The target was a DUF192 domain-containing protein from the Terrabacteria group.

Target sequence: MADVRRVRNQTRGTVLAKRCHVARSLRDRTVGLLGRSSLPPGEGLWIERSPSIHMFFMRFAIDAVFVDGSGRVVRVVEHLRPWRIVAWARGARDCLELPAGSVGPTGTVVGDQLVLEPDPA

Starting minibinder: MLPLEVILALFALGKLDKKETIKAIKAMLKDVGLNPKDAEDVYDGMEEFLETEEGKDFKEHADDVINMMLQ

A model of the two together, with the target as the first chain:
Amino acid sequence: MADVRRVRNQTRGTVLAKRCHVARSLRDRTVGLLGRSSLPPGEGLWIERSPSIHMFFMRFAIDAVFVDGSGRVVRVVEHLRPWRIVAWARGARDCLELPAGSVGPTGTVVGDQLVLEPDPA
Amino acid sequence: MLPLEVILALFALGKLDKKETIKAIKAMLKDVGLNPKDAEDVYDGMEEFLETEEGKDFKEHADDVINMMLQ
Repeated sequence: MADVRRVRNQTRGTVLAKRCHVARSLRDRTVGLLGRSSLPPGEGLWIERSPSIHMFFMRFAIDAVFVDGSGRVVRVVEHLRPWRIVAWARGARDCLELPAGSVGPTGTVVGDQLVLEPDPA
Repeated sequence: MLPLEVILALFALGKLDKKETIKAIKAMLKDVGLNPKDAEDVYDGMEEFLETEEGKDFKEHADDVINMMLQ
């Protein structure tokens, strides 16, 4: 069974991703979303121990949310464009990657608390 | 293999020179099924990033990035 979670903004009472995969191994964290043509609405990728991401070879834009070890948001980058772009955040432990345009409607800002929840069956 | 962000951090710290950095990028590209001929384009992007204000800030914390990503 793939490790799939719901990512909720506990501070705002909104949902960032209904089906968020968690990348834990070095290989999964390195591969990320490479090779994909899209990330469907409601999906996400939570990359553990990744305070920096790159967009080389990405084929679509994403929204990125960097969080500290407690799941508190330390940086939000909306519409991070493909190719030749690196984003990172001081204080981040993990990074949540979402379809571009996903973050705005959730109201998510620096300081908000995120929670990874078991995927409802 | 090493994630590109770790290769970038090592380059920023002076732990890899240009040739070593490109070699490491090629190895990572091969491991994930991408074209190693693109390594020089990736290197150029890394160099451009490190010249930005965000890249200079990243460089100051490059040790932390390596430690975090390789734990």

All structures and outcomes here were computed by a model, so they are predictions of binding, not measurements.

## Variant 1

The starting design, as the first lead, received p.Met69Gln/p.Gln71Gly. In binder helix 4, Met69 had rested on target Ser50 and Pro51, its backbone hydrogen-bonded to target Arg29. The terminal Gln71 had hydrogen-bonded to target Arg49.

Per the model, the swaps probably impaired recognition of the target, and they were dropped. No reliable bound structure emerged to show why.

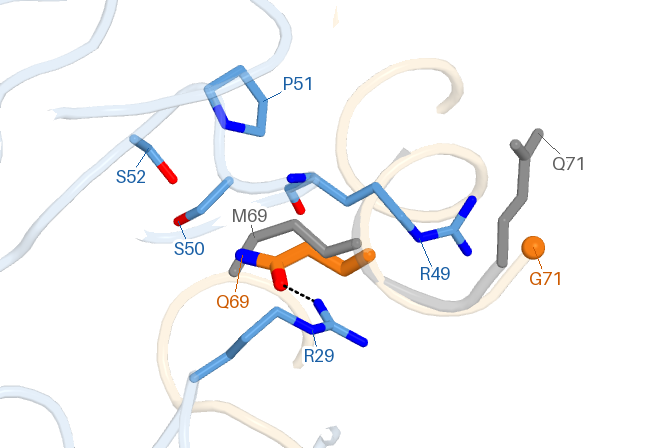
The p.Met69Gln/p.Gln71Gly swaps near target Arg29, Arg49 and Pro51, with old side chains gray, new ones orange and target residues blue. These views use one predicted model apiece and draw its polar contacts as dashes; a bond that most other predictions lack is treated as absent in the text.

## Variant 2

Before p.Val42Met/p.Glu54Asp/p.His61Tyr, binder Val42 in helix 3 touched target Phe56 and Phe57. In helix 4, Glu54 engaged target Arg75 and Trp88, and His61 met target Trp88 and Arg90.

The predicted outcome was a less stable complex, so the lead stood. Met42 and Tyr61 kept their partners. Asp54 retained the Arg75 salt bridge but lost its packing on Trp88 and its hydrogen bond to that residue's backbone, perhaps because aspartate is one carbon shorter. Binder Glu5 also lost its bond to target His54.

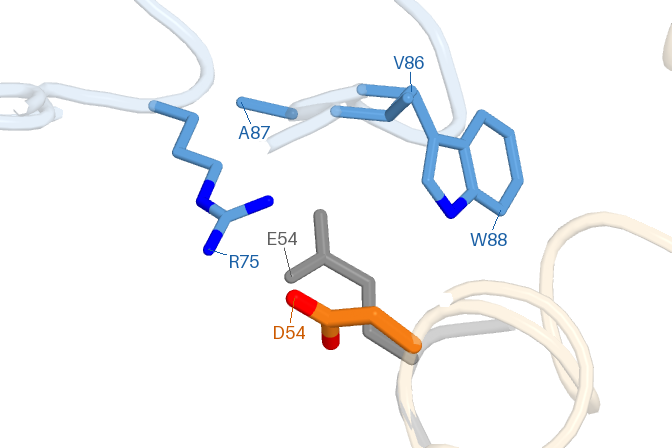
The p.Glu54Asp swap beside target Arg75 and Trp88.

## Variant 3

The swaps p.Glu48Arg/p.Leu70Val replaced a helix 3 glutamate salt-bridged to target Arg84 and a helix 4 leucine that grazed target Leu26.

Grafting them onto the current lead loosened its predicted grip, and neither was kept. The binder could not be placed with confidence, so repulsion between its Arg48 and target Arg84 remained only a plausible explanation.

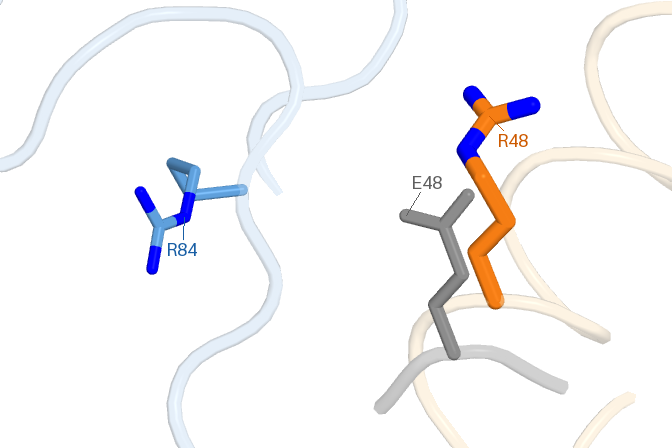
The p.Glu48Arg swap beside target Arg84.

## Variant 4

Helix 4 received p.His61Asn/p.Val65Ile/p.Met68Leu. His61 had contacted target Trp88 and Arg90, Val65 target Pro51, and Met68 target Arg49, Pro51 and Arg93.

With these swaps, the binder was expected to bind more tightly, and it became the current lead. Asn61 gave up packing on Arg90 but still hydrogen-bonded to it, Leu68 kept its position's partners, and Ile65 reached Trp88 as well as Pro51. Isoleucine's extra carbon may have filled a gap between those rings, although no swap was tested alone.

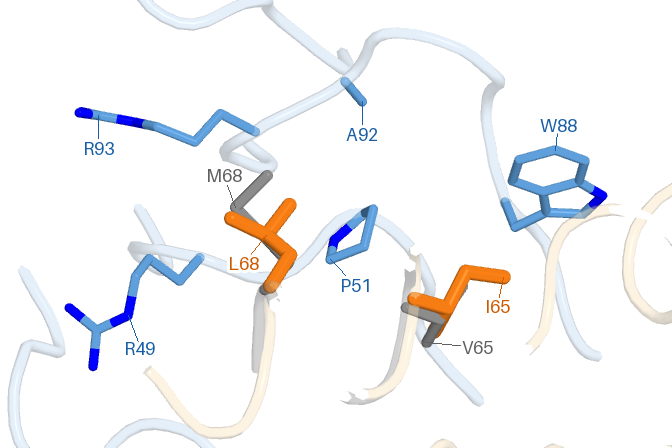
The p.Val65Ile/p.Met68Leu swaps among target Arg49, Pro51, Trp88 and Arg93.

## Variant 5

Next came p.Leu4Glu/p.Glu54Gln/p.Asn61Ser. Binder Leu4 in helix 1 had lain against target His54 and Phe56. Glu54 and Asn61 had both touched target Trp88 while pairing with target Arg75 and Arg90, respectively.

Per the model, recognition was probably severely impaired, and the lead stayed. No trustworthy pose was obtained. Placing a charge against aromatic rings and neutralizing a salt-bridge partner could both have contributed.

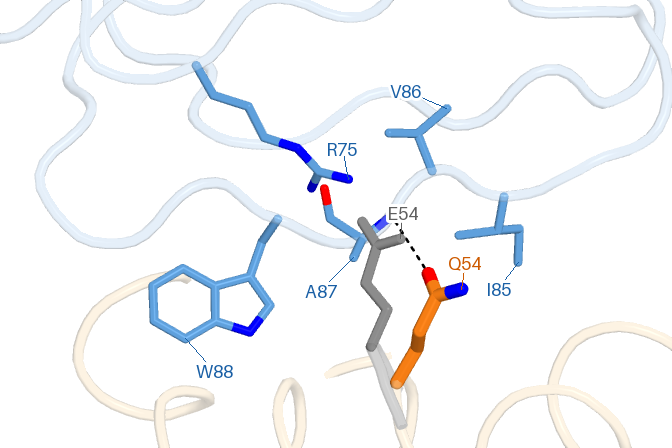
The p.Glu54Gln swap near target Arg75 and Trp88.

## Variant 6

In p.Asp41Glu/p.Leu68Asp, the helix 3 aspartate had only brushed target Arg84, whereas the leucine had nestled against target Arg49, Pro51 and Arg93.

The computed outcome was a destabilized complex, and the pair was discarded. Glu41 stayed peripheral. Asp68 touched only Pro51, which binder Ile65 no longer reached. Despite their charge, these target arginines seemed to prefer nonpolar packing to a short acid.

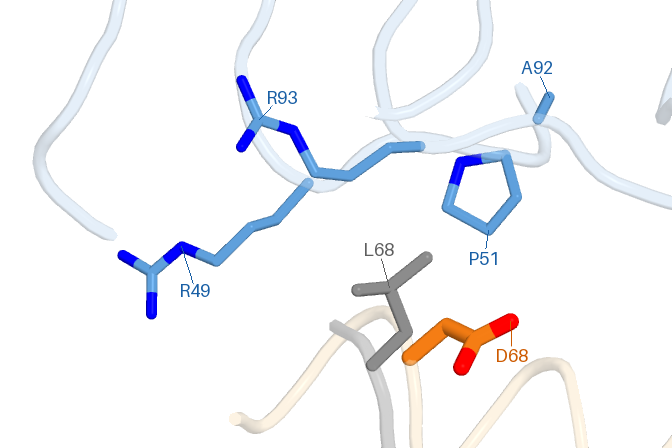
The p.Leu68Asp swap among target Arg49, Pro51 and Arg93.

## Variant 7

The pair p.Leu4Gln/p.Val42Tyr altered two binder residues facing one aromatic patch. Leu4 had covered target His54 and Phe56, and Val42 target Phe56 and Phe57.

Adding them to the current lead weakened its modelled grip, so they were set aside. Tyr42 gained a hydrogen bond to His54, but Gln4 lost Phe56, and binder Glu5 traded some packing for hydrogen bonds to target serines. The new polar contacts apparently did not repay the lost packing.

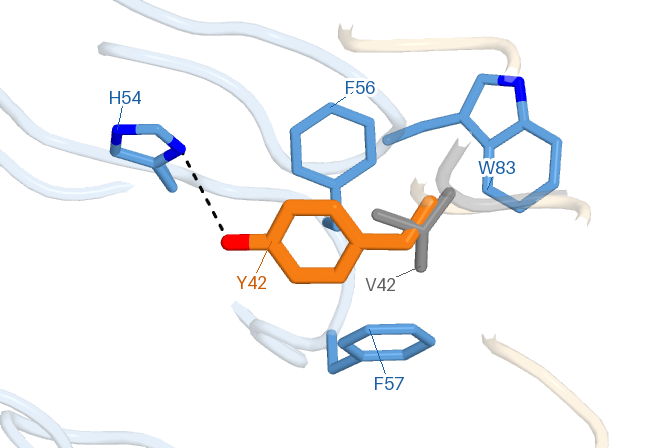
The p.Val42Tyr swap beside target His54, Phe56 and Phe57.

## Variant 8

Before p.Glu5Asp/p.Phe49Met, Glu5 in binder helix 1 lay along target Ser52, Ile53 and His54, hydrogen-bonding to the His54 backbone. Phe49 in helix 3 sat on target Val86.

With both swaps, the binder was expected to bind far less tightly, leaving the lead unchanged. Asp5 only hydrogen-bonded to Ser52, probably lacking the reach for His54. Met49 still met Val86, but binder Val42, Glu54 and Leu68 each lost packing, suggesting a wider shift.

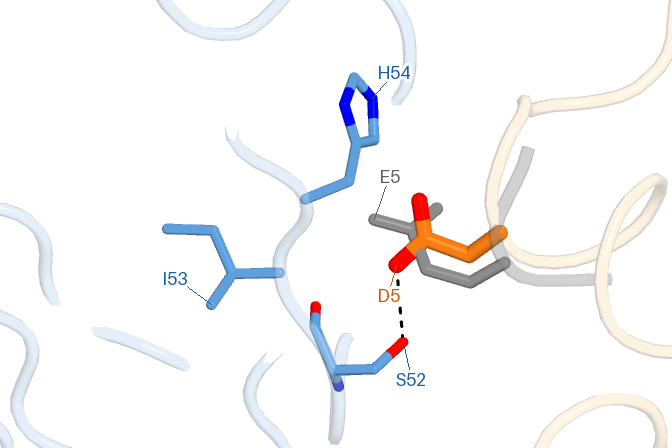
The p.Glu5Asp swap along target Ser52, Ile53 and His54.

## Variant 9

This variant combined p.Leu29Lys/p.Asp38Trp/p.Met69Val. Binder Leu29 in helix 2 and Asp38 in helix 3 had touched target Phe57, and Met69 had engaged target Arg29 and Pro51.

According to the model, recognition probably suffered, and the lead was retained. Both Phe57 contacts survived. Val69 kept the backbone bond to Arg29 but lost Pro51, possibly because it was too short, and binder Met1 and Glu5 also shed packing.

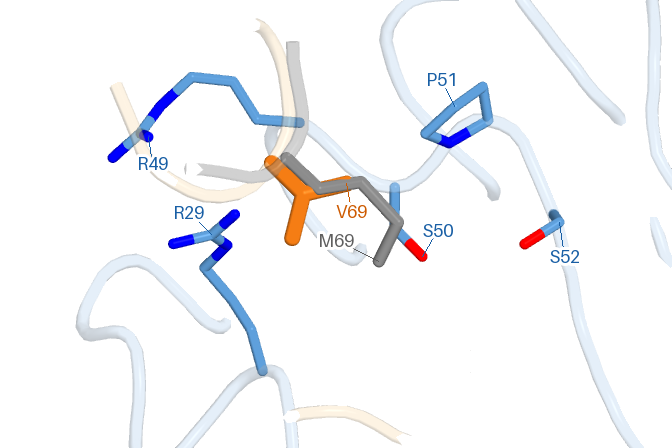
The p.Met69Val swap near target Arg29 and Pro51.

## Variant 10

Helix 3 received p.Asp38Val/p.Asp44Glu. Asp38 had leaned on target Phe57, while Asp44 had scarcely reached target Arg84.

The predicted result was a less stable complex, and the variant was dropped. Val38 still met Phe57, Glu44 gained a salt bridge to Arg84, and binder Asp31 lost one to target Arg27. These contacts did not clearly explain the decline.

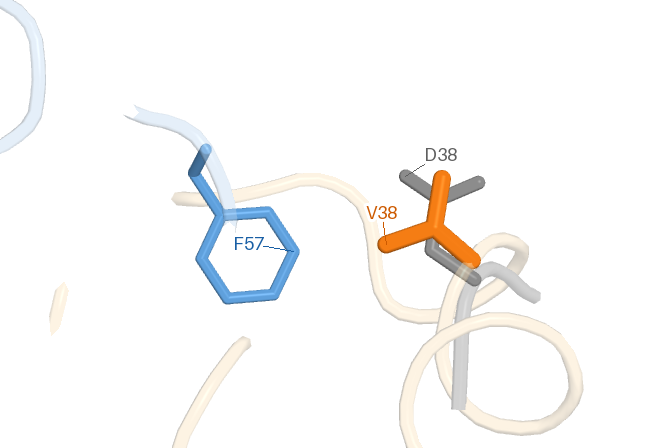
The p.Asp38Val swap beside target Phe57.

## Variant 11

Before p.Glu5Met/p.Leu34Gln/p.Met69Arg, binder Glu5 bonded to the target His54 backbone, the binder's loop residue Leu34 touched target Phe57, and Met69 rested on target Pro51.

Grafting these onto the current lead greatly loosened its predicted grip, and none was kept. Met5 preserved the packing and added target Val86, but lost the backbone bond. Gln34 stayed on Phe57, while Arg69 exchanged Pro51 for target Ser50. Nonpolar contact seemed a poor substitute for glutamate's hydrogen bond.

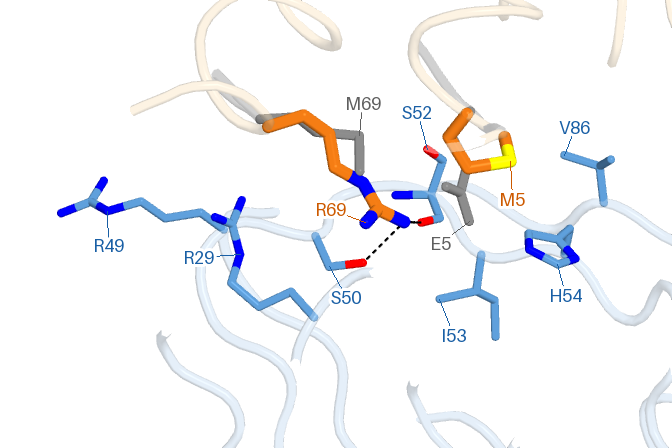
The p.Glu5Met/p.Met69Arg swaps near target Arg29, Ser50, His54 and Val86.

## Variant 12

In helix 4, p.Phe58Leu/p.Glu60Trp replaced a phenylalanine lying against target Trp88 and a glutamate with no lasting target contact.

The resulting binder was expected to bind less tightly and was not adopted. Leu58 still touched Trp88, Trp60 found no steady partner, and binder Met1 and Asp31 lost target Arg27. An aromatic ring at binder position 58 may suit the target's indole better than an aliphatic chain does.

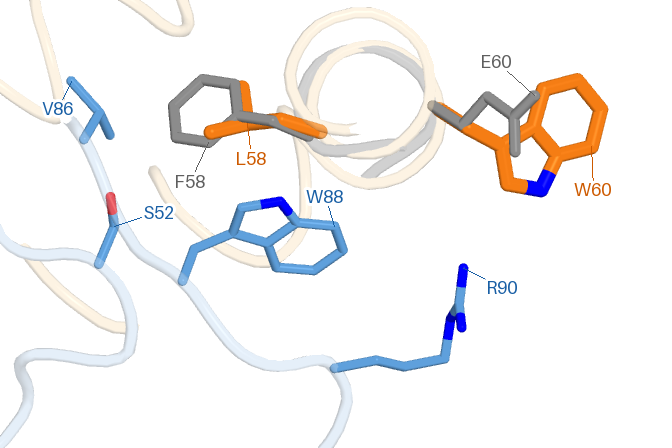
The p.Phe58Leu/p.Glu60Trp swaps with target Val86, Trp88 and Arg90.

## Variant 13

The swaps were p.Asp41Met/p.Val42Met/p.Asn61Trp. Binder Asp41 had skimmed target Arg84, Val42 had met target Phe56 and Phe57, and Asn61 had engaged target Trp88 and Arg90.

The modelled outcome was a strongly destabilized complex, so the lead remained. Met41 made no steady contact, and Met42 kept both phenylalanines. Trp61 touched Trp88 and Arg90 without hydrogen bonding, and binder Glu54 lost its bond to the Trp88 backbone. As with tyrosine earlier, a large ring at position 61 may have disturbed this region.

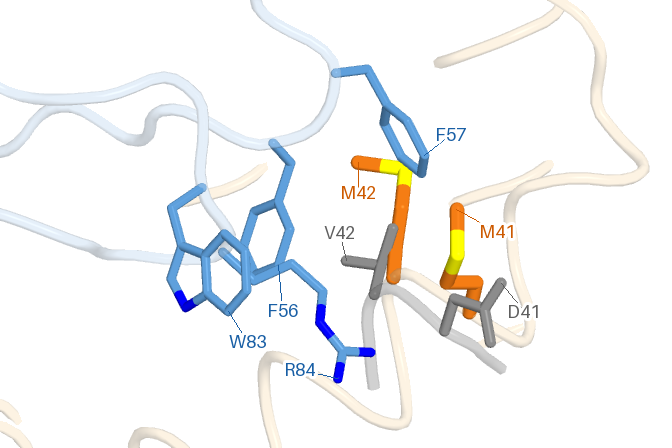
The p.Asp41Met/p.Val42Met swaps near target Phe56, Phe57, Trp83 and Arg84.

## Variant 14

Within helix 3, p.Asp38Leu/p.Phe49Met changed residues that had contacted target Phe57 and Val86, respectively.

On the current lead, the pair sharply weakened the computed grip and was rejected. Both contacts persisted, yet binder Val42 lost target Phe56 and binder Glu54 stopped packing against target Trp88. The same losses had accompanied Met49 in variant 8, suggesting that the rigid Phe49 ring helped seat its neighbors.

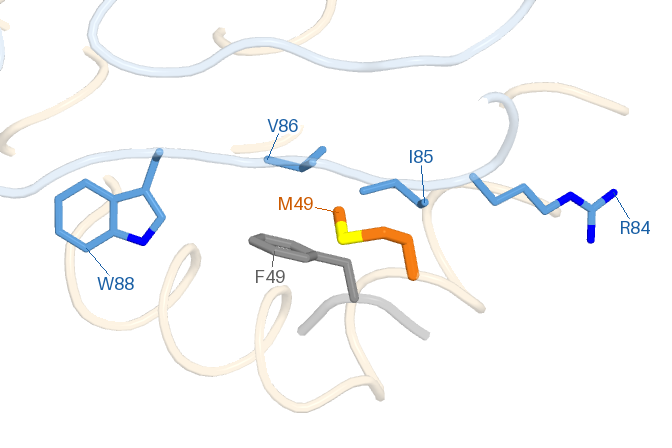
The p.Phe49Met swap beside target Val86 and Trp88.

## Variant 15

Before p.Glu5Asn/p.Leu34Phe/p.Gly45Leu, binder Glu5 spanned target Ser52 to His54, binder Leu34 met target Phe57, and Gly45 in helix 3 hardly touched target Phe56 and Arg84.

With these swaps, weaker binding was expected, and the lead held. Phe34 added a contact with the target's own Leu34, and Leu45 reached Phe56. Asn5 bonded to the Ser52 and Ile53 backbone instead of that of His54. This shift, with contacts lost at binder Glu54, Ile65 and Leu68, may have outweighed the gains.

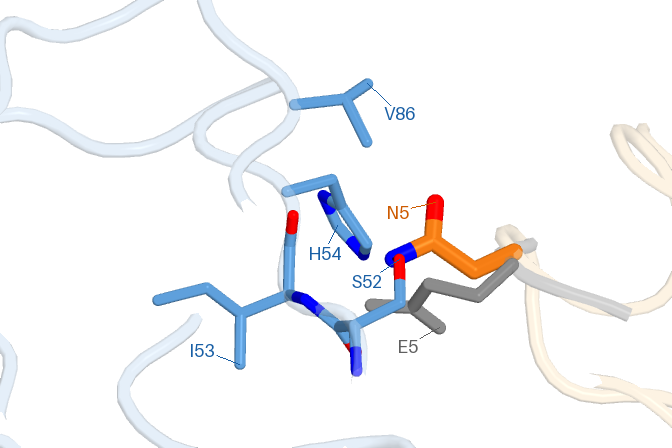
The p.Glu5Asn swap along target Ser52, Ile53 and His54.

## Variant 16

Helix 2 received p.Met28His/p.Leu29Ala. Met28 had rested on target Thr30, and Leu29 on target Phe57.

Per the model, recognition was probably greatly enhanced, and this became the current lead. His28 only grazed target Thr30 and Leu34, while Ala29 retained Phe57. Binder Leu34 now met target Leu34, Asp38 moved to target Trp83, and Asp41 formed a salt bridge with target Arg84. Trimming helix 2 may have let the adjoining loop and helix 3 settle closer, though neither swap was isolated. Binder Asp31 lost its bridge to target Arg27, which therefore seemed dispensable.

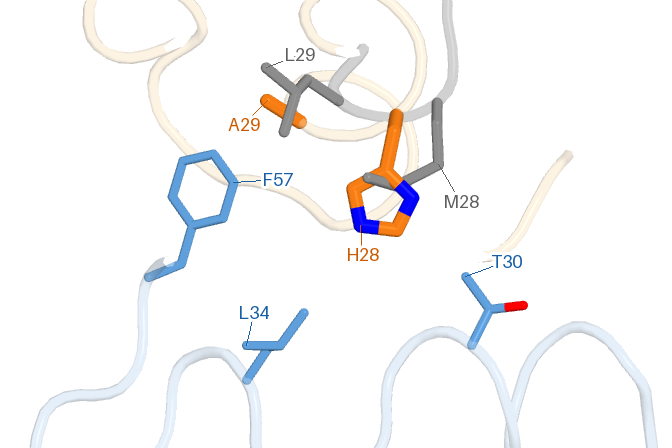
The p.Met28His/p.Leu29Ala swaps near target Thr30, Leu34 and Phe57.

## Variant 17

The new lead received p.Glu5Met/p.Asp38Tyr/p.Met69Tyr. Glu5 had bonded to the target His54 backbone, Asp38 had touched target Trp83, and Met69 had engaged target Arg29 and Pro51.

The swaps were predicted to destabilize the complex and were dropped. Tyr38 added target Phe57, and Tyr69 added hydrogen bonds to target Ser50 and Ser52. However, Met5 again lacked the backbone bond, binder Leu8 lost target Val86, and the Asp41 salt bridge disappeared. Those losses plausibly mattered more.

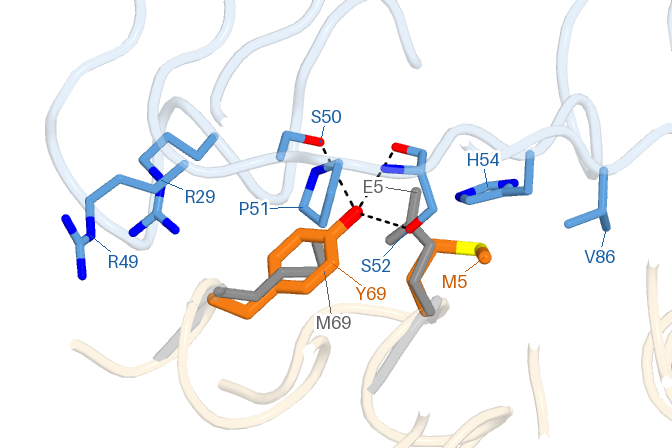
The p.Glu5Met/p.Met69Tyr swaps near target Ser50, Pro51, Ser52 and His54.

## Variant 18

Before p.Leu2Phe/p.Glu5Phe/p.Phe58Ile, Leu2 in the binder's opening loop brushed target Thr30, Glu5 lay along target Ser52 to His54, and Phe58 met target Trp88.

Grafting these onto the current lead greatly loosened its predicted grip, so they were discarded. Phe2 remained marginal, Phe5 touched only Ser52, Ile58 scarcely reached Trp88, and the Asp41 salt bridge was lost. Weakening the His54 and Trp88 sites together was a likely cause.

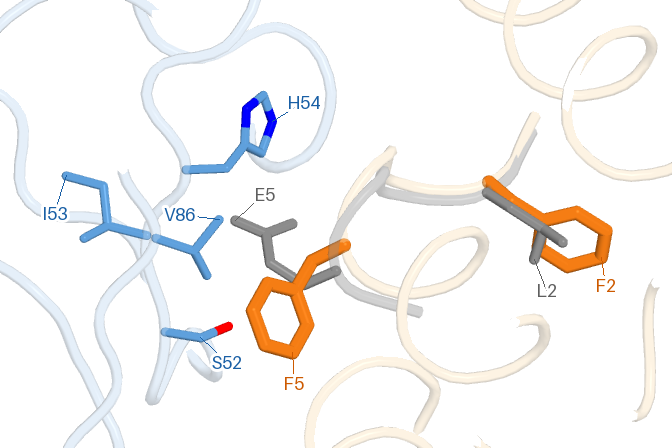
The p.Leu2Phe/p.Glu5Phe swaps with target Ser52, Ile53, His54 and Val86.

## The resulting design

The best design was variant 16, which carried p.Met28His/p.Leu29Ala/p.His61Asn/p.Val65Ile/p.Met68Leu relative to the start. It was predicted to bind far better than the starting design, with a confidently modelled interface.

Final sequence: MLPLEVILALFALGKLDKKETIKAIKAHAKDVGLNPKDAEDVYDGMEEFLETEEGKDFKENADDIINLMLQ

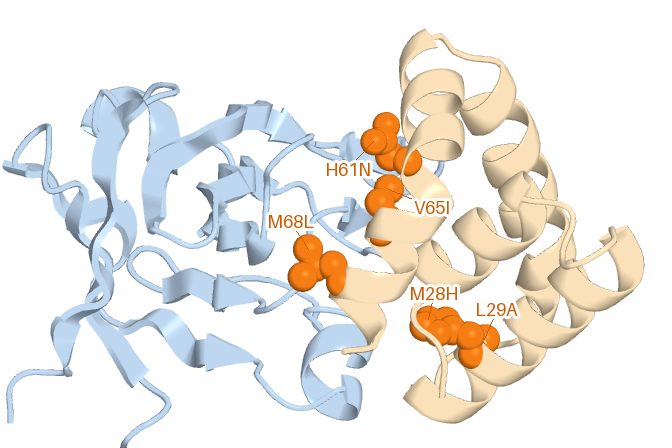
The whole final complex, with the target pale blue, the binder pale orange and side chains that differ from the start as orange spheres.

Because swaps always came in groups, the preferences of single positions remained inferences. The predictions favored two binder glutamates that reached the target's backbone: Glu5 at His54, and Glu54 at Trp88, with a salt bridge to Arg75. Binder Asp41, Glu48 and Asp57 supplied further acids for target Arg84 and Arg90, and the compact amide of Asn61 hydrogen-bonded to Arg90.

For packing, they favored aliphatic binder Leu4, Leu34 and Val42 at the target's Phe56 and Phe57 patch, and aromatic Phe49 and Phe58 against target Val86 and Trp88. Nonpolar Ile65, Leu68 and Met69 suited target Pro51, and helix 2 fared best with a small Ala29 beside His28.

The predictions argued against replacing either anchoring glutamate, reversing the charge at binder position 48, making 4 or 68 polar, making 38 hydrophobic, enlarging 42, or putting a large ring at 61. They generally favored preserving the backbone hydrogen bonds and close packing over adding new contacts at their expense.